Target, a DUF4783 domain-containing protein from Saprospiraceae bacterium: MMSNAFYTLKLTFVSLFLLFVTSSNAQTESGFFNALKNNDASGLQMYLQDQVDLCIIDNQQILLKKVALDKISDFLSTNKITNIEVMHKGASKDKSSQYKVAKITTSNGPFRFFVYSTSQEMGPKSVKEIRIDKF

Starting minibinder: SRYTGKGYDVEVLEVELFEEDDDLGLLRVVVRVNGDPKEKTAYFPYDIKKGEIIRDMEPYKMGKISDDLLEVIADAGEEAYAAQ

Computed backbone of the complex, before any changes:
Amino acid sequence: MMSNAFYTLKLTFVSLFLLFVTSSNAQTESGFFNALKNNDASGLQMYLQDQVDLCIIDNQQILLKKVALDKISDFLSTNKITNIEVMHKGASKDKSSQYKVAKITTSNGPFRFFVYSTSQEMGPKSVKEIRIDKF
Amino acid sequence: SRYTGKGYDVEVLEVELFEEDDDLGLLRVVVRVNGDPKEKTAYFPYDIKKGEIIRDMEPYKMGKISDDLLEVIADAGEEAYAAQ
Repeated sequence: MMSNAFYTLKLTFVSLFLLFVTSSNAQTESGFFNALKNNDASGLQMYLQDQVDLCIIDNQQILLKKVALDKISDFLSTNKITNIEVMHKGASKDKSSQYKVAKITTSNGPFRFFVYSTSQEMGPKSVKEIRIDKF
Repeated sequence: SRYTGKGYDVEVLEVELFEEDDDLGLLRVVVRVNGDPKEKTAYFPYDIKKGEIIRDMEPYKMGKISDDLLEVIADAGEEAYAAQ
């Protein structure tokens, strides 16, 4: 009787631990895109380097992080995102950098969202280049 | 390295291969064109096994880059990467 209760408690802990670990990893990988999907330009701030090479359509500028956020905010104010699908992702051979290409569905049609980060994951202060163009 | 074509003088500043899988990559190429200090960056789909840019796939470019200039950048970047 007591032995069965002990094994049941162990199984419950293992299942909960697996769910927690999976959820934590998913949140880390999707933090940038989760902010973007919610049209939350300020939520992108922690991911940007101090200067970002930002290209919206054909307008390319190397900008301080705060100015880049303002321009992204302006884009999102007129192009509300309703869905994001990551189409391509890859890493450098030494895994010091990575890219992702996403299709963002907006109120004004689809756009291609390109992001390049100088880290193995999209973590704090890692994003160096962003490009948004027509799909 | 320097590369000339179609009236452009292209100096390759950086090349970097990203691998999506064993067959498909993306080659990042940063250049200076005709001595302009404003660098240009383009990303070219890359066939890892053949060791060449996939010319019938659309590149990703930072800013306005003509098709002629893109072709020269692709040639320059492919050559610079092969020389590493």

Every structure and outcome below was computed by a predictive model, and none was measured at the bench.

## Step 1: p.Tyr60Phe

Binder Tyr60, on strand 6, lay against target Val101, Arg112 and Phe114. With phenylalanine there, the modelled interface deteriorated, so the starting design stayed. The new ring kept the same neighbours, while binder Phe18 lost target Ser92. The hydroxyl may have suited the polar surroundings of Arg112, although no hydrogen bond showed this.

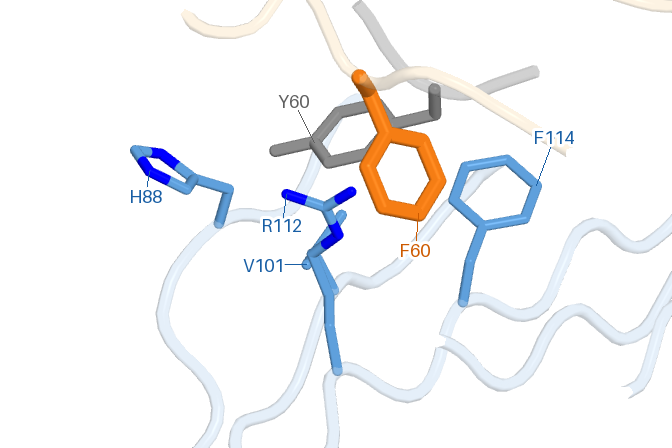
Binder p.Tyr60Phe, old side chain gray and new orange, with target His88, Val101, Arg112 and Phe114 in blue. Only one of the repeated predictions is pictured each time, with dashes for its possible hydrogen bonds; only those that persist from model to model count as bonds in the text.

## Step 2: p.Leu24Glu/p.Met62Phe

Binder Leu24 had no stable partner, and Met62, on strand 6, touched target Asp53, Cys55 and Arg131. The modelled interface improved, making this the best design so far, and both swaps were carried forward. Phe62 kept those contacts and added target Gln60, Phe114, Glu129 and Ile130, while binder Tyr43 settled against target Tyr116 and Glu129. Glu24 remained uninvolved. A broad ring probably filled this patch better than methionine, though neither swap was tested alone.

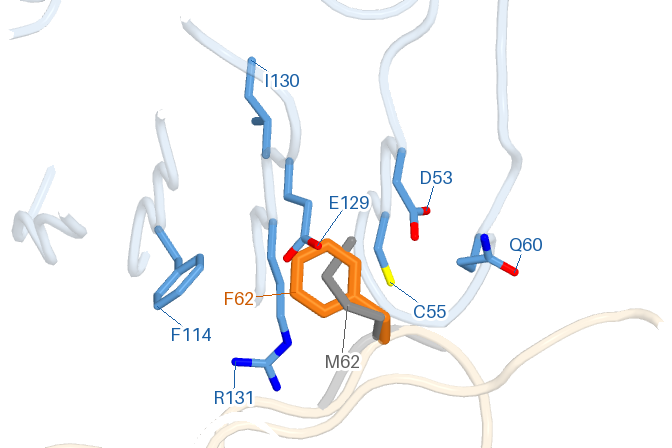
Binder p.Met62Phe with target Asp53, Cys55, Gln60, Phe114, Glu129, Ile130 and Arg131.

## Step 3: p.Tyr60Phe

In the updated binder, Tyr60 reached target Arg131 as well as Val101, Arg112 and Phe114. Removing its hydroxyl was again predicted to weaken binding, and tyrosine stayed. Phe60 fell short of Arg131, and binder Tyr43 lost target Tyr116. The repeated result suggested that the ring's polar tip mattered.

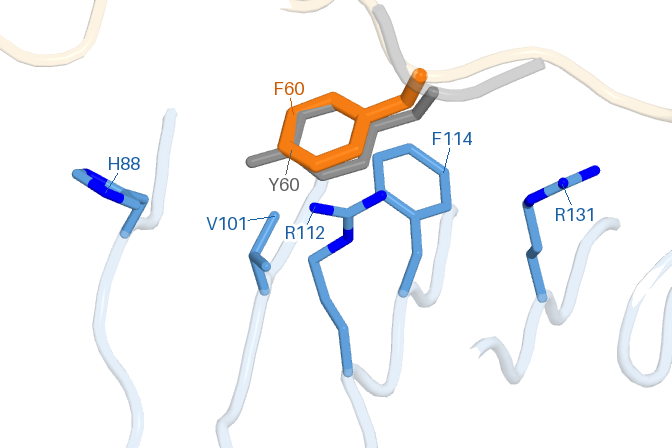
Binder p.Tyr60Phe with target His88, Val101, Arg112, Phe114 and Arg131.

## Step 4: p.Gly63Asp

Binder Gly63, in the loop after strand 6, grazed target Cys55, Asp58 and Gln60. The modelled interface deteriorated, and the swap was dropped. Asp63 only brushed Asp58 and Gln60, while binder Phe62 lost target Phe114 and Ile130, and binder Tyr43 lost target Tyr116. Adding a side chain may have restricted the loop and unseated the neighbouring ring, perhaps aggravated by placing an acid near Asp58.

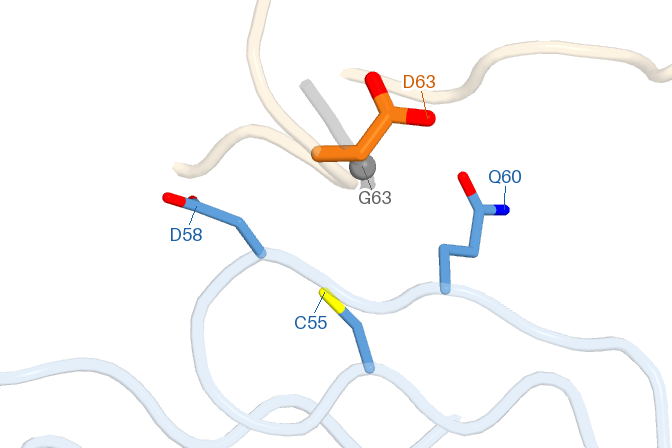
Binder p.Gly63Asp with target Cys55, Asp58 and Gln60.

## Step 5: p.Glu16Asp/p.Tyr43Met

Binder Glu16, on strand 2, touched target Ser92 and sat near the similarly charged Asp94. Binder Tyr43, on strand 4, rested on target Phe114, Tyr116 and Glu129, hydrogen-bonding to the last. The pair was predicted to weaken binding severely and was discarded. No reliable complex emerged. Losing the tyrosine's ring and hydroxyl was a plausible cause, but so was the shorter reach of aspartate.

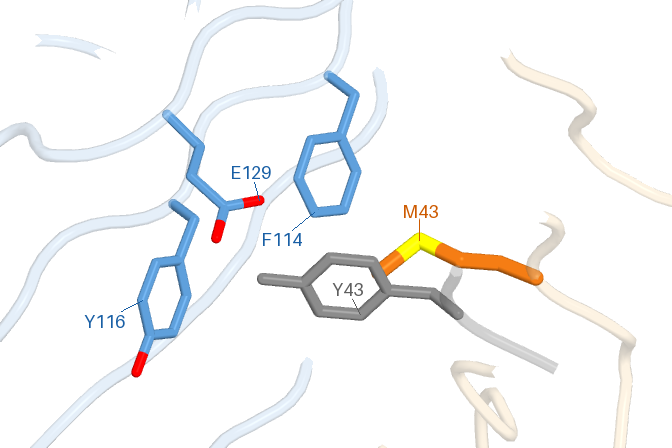
Binder p.Tyr43Met with target Phe114, Tyr116 and Glu129.

## Step 6: p.Tyr60Asp

Binder Tyr60 covered target Val101, Arg112, Phe114 and Arg131. Aspartate made the modelled interface deteriorate sharply, and was rejected. The binder could no longer be placed with confidence. Nearby arginines might seem to invite an acid, but a short, charged side chain probably could not replace a ring over the hydrophobic Val101 and Phe114.

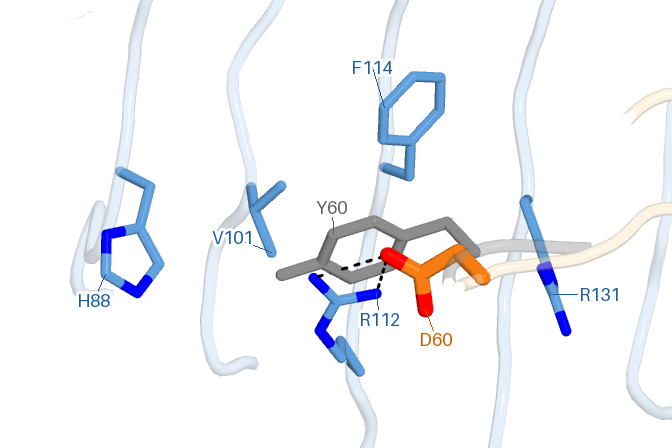
Binder p.Tyr60Asp with target His88, Val101, Arg112, Phe114 and Arg131.

## Step 7: p.Leu17Tyr/p.Tyr81Glu

Binder Leu17, on strand 2, skimmed target Ala91, Ser92 and Lys93, and Tyr81, on the binder's helix, just reached Lys93. The modelled interface was essentially unchanged, so neither swap was kept. Tyr17 leaned on Lys93, whereas Glu81 found no lasting partner. Binder Glu16 left target Ser92 and Asp94, and binder Glu16 and Glu20 gained hydrogen bonds to target Tyr116 and Tyr99, respectively. Both swapped positions seemed peripheral, and extra contacts brought no net benefit.

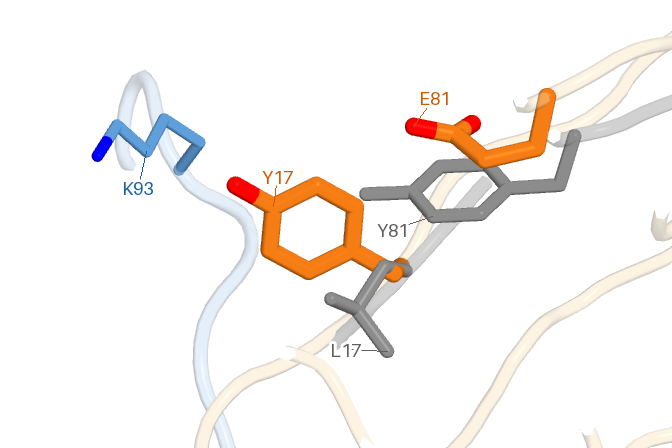
Binder p.Leu17Tyr/p.Tyr81Glu with target Lys93.

## Step 8: p.Tyr60Leu/p.Lys61Tyr

Binder Tyr60 lay on target Val101, Arg112, Phe114 and Arg131, while the backbone of binder Lys61 hydrogen-bonded to Arg131. A large deterioration of the modelled interface ruled this pair out. The binder shifted: Leu60 retained only Val101 and Arg112, and the backbone bond from position 61 moved to Arg112. Binder Glu20 also lost its hydrogen bond to target His88. Leucine may have been a poor substitute for a flat, polar-tipped ring, though the bulk of Tyr61 could also have displaced the strand.

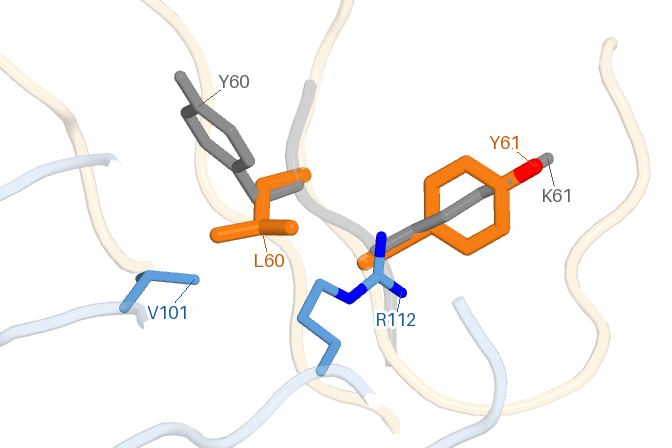
Binder p.Tyr60Leu/p.Lys61Tyr with target Val101 and Arg112, the old binder overlaid on the new pose.

## Step 9: p.Gly63Leu

Binder Gly63 made only glancing contact with target Cys55, Asp58 and Gln60. Leucine was predicted to weaken binding greatly, and glycine was retained. Leu63 did press against Asp58 and Gln60, but the binder moved, and its Tyr43 lost packing with target Tyr116 and Glu129. Since an acidic and a hydrophobic replacement had both fared worse, the loop probably needed glycine's small size or flexibility.

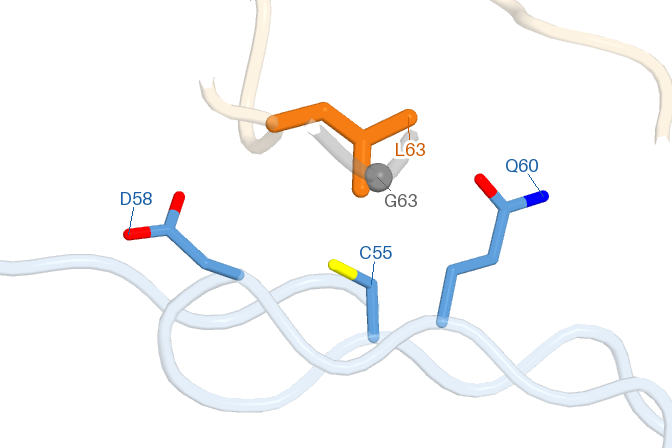
Binder p.Gly63Leu with target Cys55, Asp58 and Gln60.

## Step 10: p.Glu16Asn/p.Gly25Asp

Binder Glu16 sat against target Ser92, close to Asp94, and binder Gly25, on strand 3, brushed target Tyr99. The modelled interface deteriorated substantially, leaving the best design so far in place. Asn16 scarcely reached target Tyr116, Asp25 had no consistent contact, and binder Glu20 came away from target His88. Removing the like-charge pairing with Asp94 was evidently not enough. Either a shorter residue at 16 or backbone strain at 25 could have been responsible.

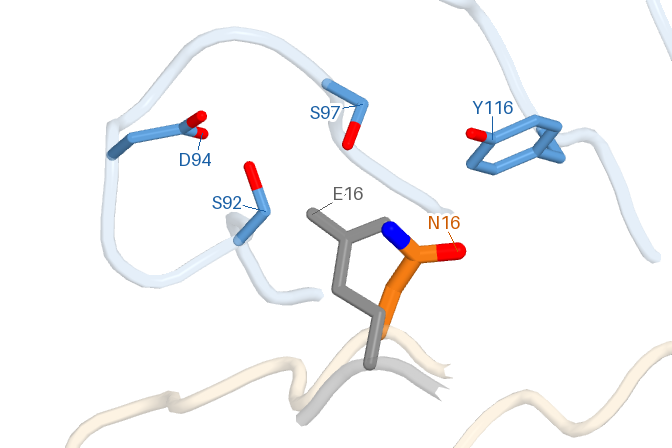
Binder p.Glu16Asn with target Ser92, Asp94, Ser97 and Tyr116.

## Step 11: p.Glu20Asp/p.Phe62Val

Binder Glu20, in a loop, hydrogen-bonded to target His88 and also lay against Lys89. Binder Phe62 spanned the target patch that included Cys55, Phe114 and Ile130. Predicted binding weakened considerably, and both swaps were set aside. Asp20 lost the His88 bond and merely grazed target Lys89, Gly90 and Tyr99, while Val62 held only target Gln60 and Arg131. Both smaller side chains apparently fell short of their partners, and their effects could not be separated.

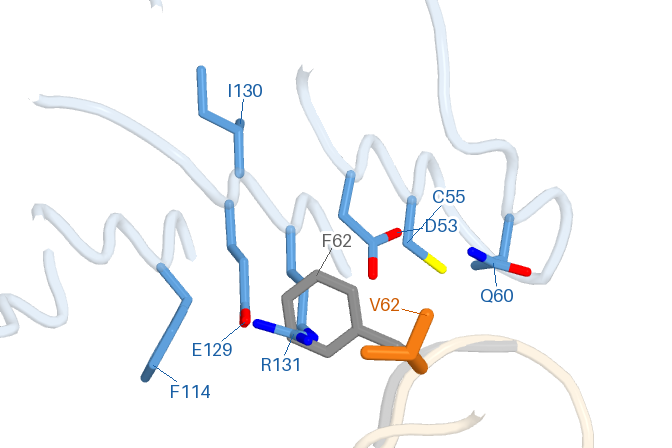
Binder p.Phe62Val with target Asp53, Cys55, Gln60, Phe114, Glu129, Ile130 and Arg131.

## Step 12: p.Glu20Leu/p.Tyr43Gly

Binder Glu20 engaged target His88 and Lys89, and binder Tyr43 engaged target Phe114, Tyr116 and Glu129. The modelled interface deteriorated drastically, so the pair went no further. No dependable pose remained to inspect. Neither replacement could supply the old side-chain hydrogen bonds, and glycine also removed a ring and may have destabilized strand 4.

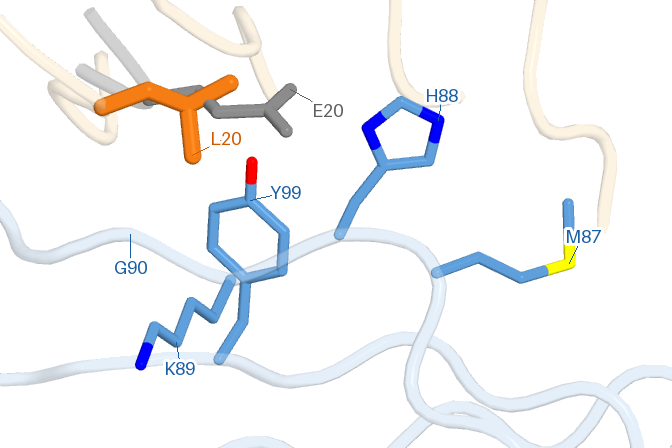
Binder p.Glu20Leu with target Met87, His88, Lys89, Gly90 and Tyr99.

## Step 13: p.Phe18Leu

Binder Phe18, on strand 2, nestled among target Ala91, Ser92, Ser97, Gln98, Tyr99 and Tyr116. This swap was predicted to strengthen binding and was carried forward into a new best design so far. Leu18 kept all those neighbours except Gln98. Binder Glu16 moved off target Ser92, away from Asp94, and hydrogen-bonded to target Ser97 and Tyr116. The smaller hydrophobic residue probably fitted more comfortably, as a similar Glu16 movement had brought no gain in step 7.

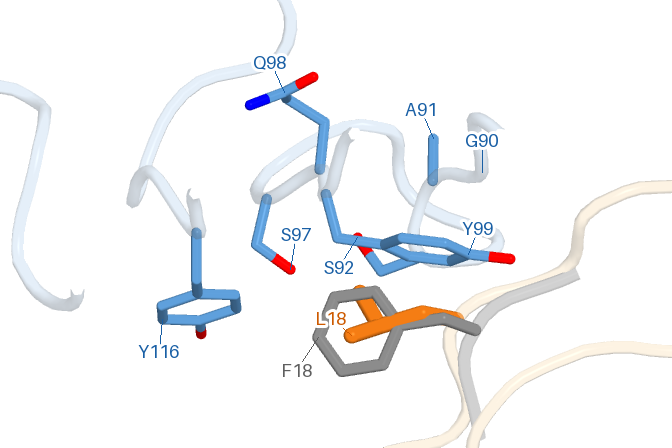
Binder p.Phe18Leu with target Gly90, Ala91, Ser92, Ser97, Gln98, Tyr99 and Tyr116.

## Step 14: p.Leu17Ile/p.Tyr60His

Binder Leu17 lightly touched target Ala91, Ser92 and Lys93, and binder Tyr60 now rested on target Val101, Arg112 and Phe114. Predicted binding held about level, and the swaps were not adopted. Ile17 stayed marginal, while His60 kept Val101 and Phe114 but lost Arg112. Unless Ile17 masked a cost, a polar aromatic ring seemed to be what position 60 needed, consistent with the poorer phenylalanine, aspartate and leucine variants.

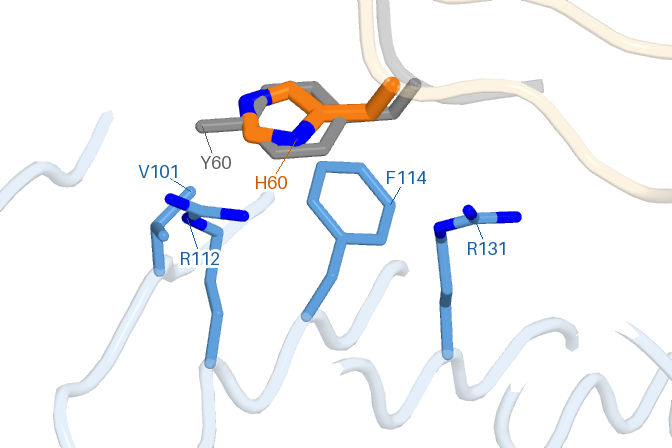
Binder p.Tyr60His with target Val101, Arg112, Phe114 and Arg131.

## Step 15: p.Glu20His

Binder Glu20 hydrogen-bonded to target His88 and touched Lys89. Histidine left the modelled interface much as it was, so glutamate stayed. His20 bonded to the backbone of Lys89 instead. One polar link apparently compensated for another, suggesting that a negative charge was not essential here.

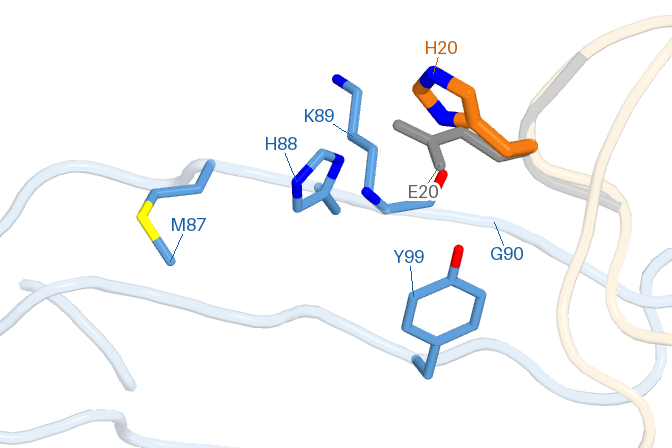
Binder p.Glu20His with target Met87, His88, Lys89, Gly90 and Tyr99.

## Step 16: p.Leu26Tyr

Binder Leu26, on strand 3, sat against target Tyr99. The swap was predicted to weaken binding and was not kept. Tyr26 touched the same residue, while binder Glu20 gained a hydrogen bond to Tyr99 and slipped off target Lys89. The larger ring may have crowded the site, but the contacts gave no clear explanation.

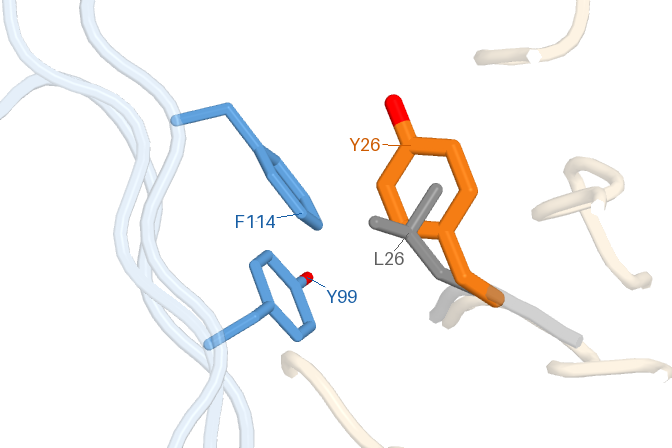
Binder p.Leu26Tyr with target Tyr99 and Phe114.

## Step 17: p.Glu16His/p.Arg28Phe

Binder Glu16 hydrogen-bonded to target Ser97 and Tyr116. Binder Arg28, on strand 3, lay on Tyr116 and formed a salt bridge with target Glu129, despite the positive target Lys128 nearby. The modelled interface deteriorated steeply, and the pair was rejected. The prediction gave no trustworthy arrangement. Phenylalanine could not form the salt bridge and histidine may have disrupted the hydrogen bonds, so either could have contributed.

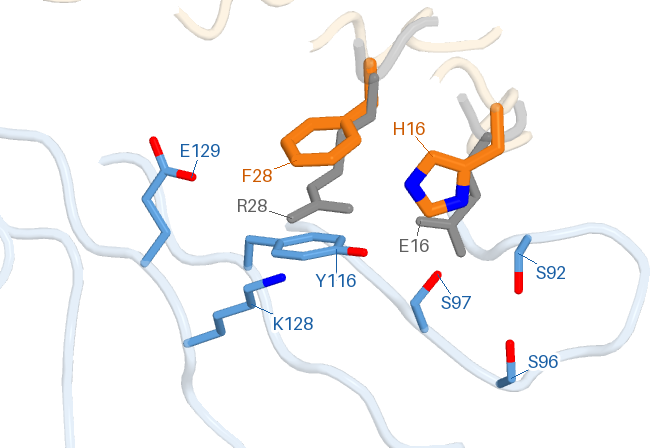
Binder p.Glu16His/p.Arg28Phe with target Ser92, Ser96, Ser97, Tyr116, Lys128 and Glu129.

## The resulting design

The overall best came from step 13 and carried p.Phe18Leu/p.Leu24Glu/p.Met62Phe. Its interface was modelled with confidence and was much improved over the start.

Final sequence: SRYTGKGYDVEVLEVELLEEDDDEGLLRVVVRVNGDPKEKTAYFPYDIKKGEIIRDMEPYKFGKISDDLLEVIADAGEEAYAAQ

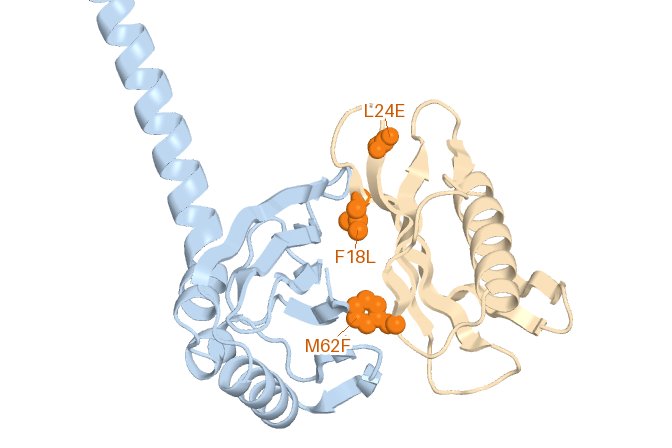
The final complex, target pale blue and binder pale orange, with side chains that differ from the start as orange spheres.

## What the predictions favored

The target offered mostly strand surface, with hydrophobic patches among charged residues. Over its Cys55, Phe114 and Ile130, the predictions favored a broad ring at binder position 62. Beside its Val101 and Phe114, they favored a polar aromatic residue at binder position 60: tyrosine, or possibly histidine. Around its Tyr99, leucine fared better than the aromatic residues tried at binder positions 18 and 26.

Polar links completed the interface. Binder Glu16 bonded to target Ser97 and Tyr116, and binder Arg28 and Tyr43 both engaged target Glu129. These binder residues looked worth preserving, although each was changed only alongside another swap. Binder position 20 accepted glutamate or histidine, each able to bond near target His88 and Lys89. The backbone of binder Glu19 paired with that of target Ala91, and the backbone of binder Lys61 bonded to target Arg131.

Binder positions 17, 24 and 81 appeared more tolerant. The predictions argued against replacing binder Gly63, removing the ring or its polar group at 60, shortening side chains that reach polar partners, and adding bulk simply to gain contact.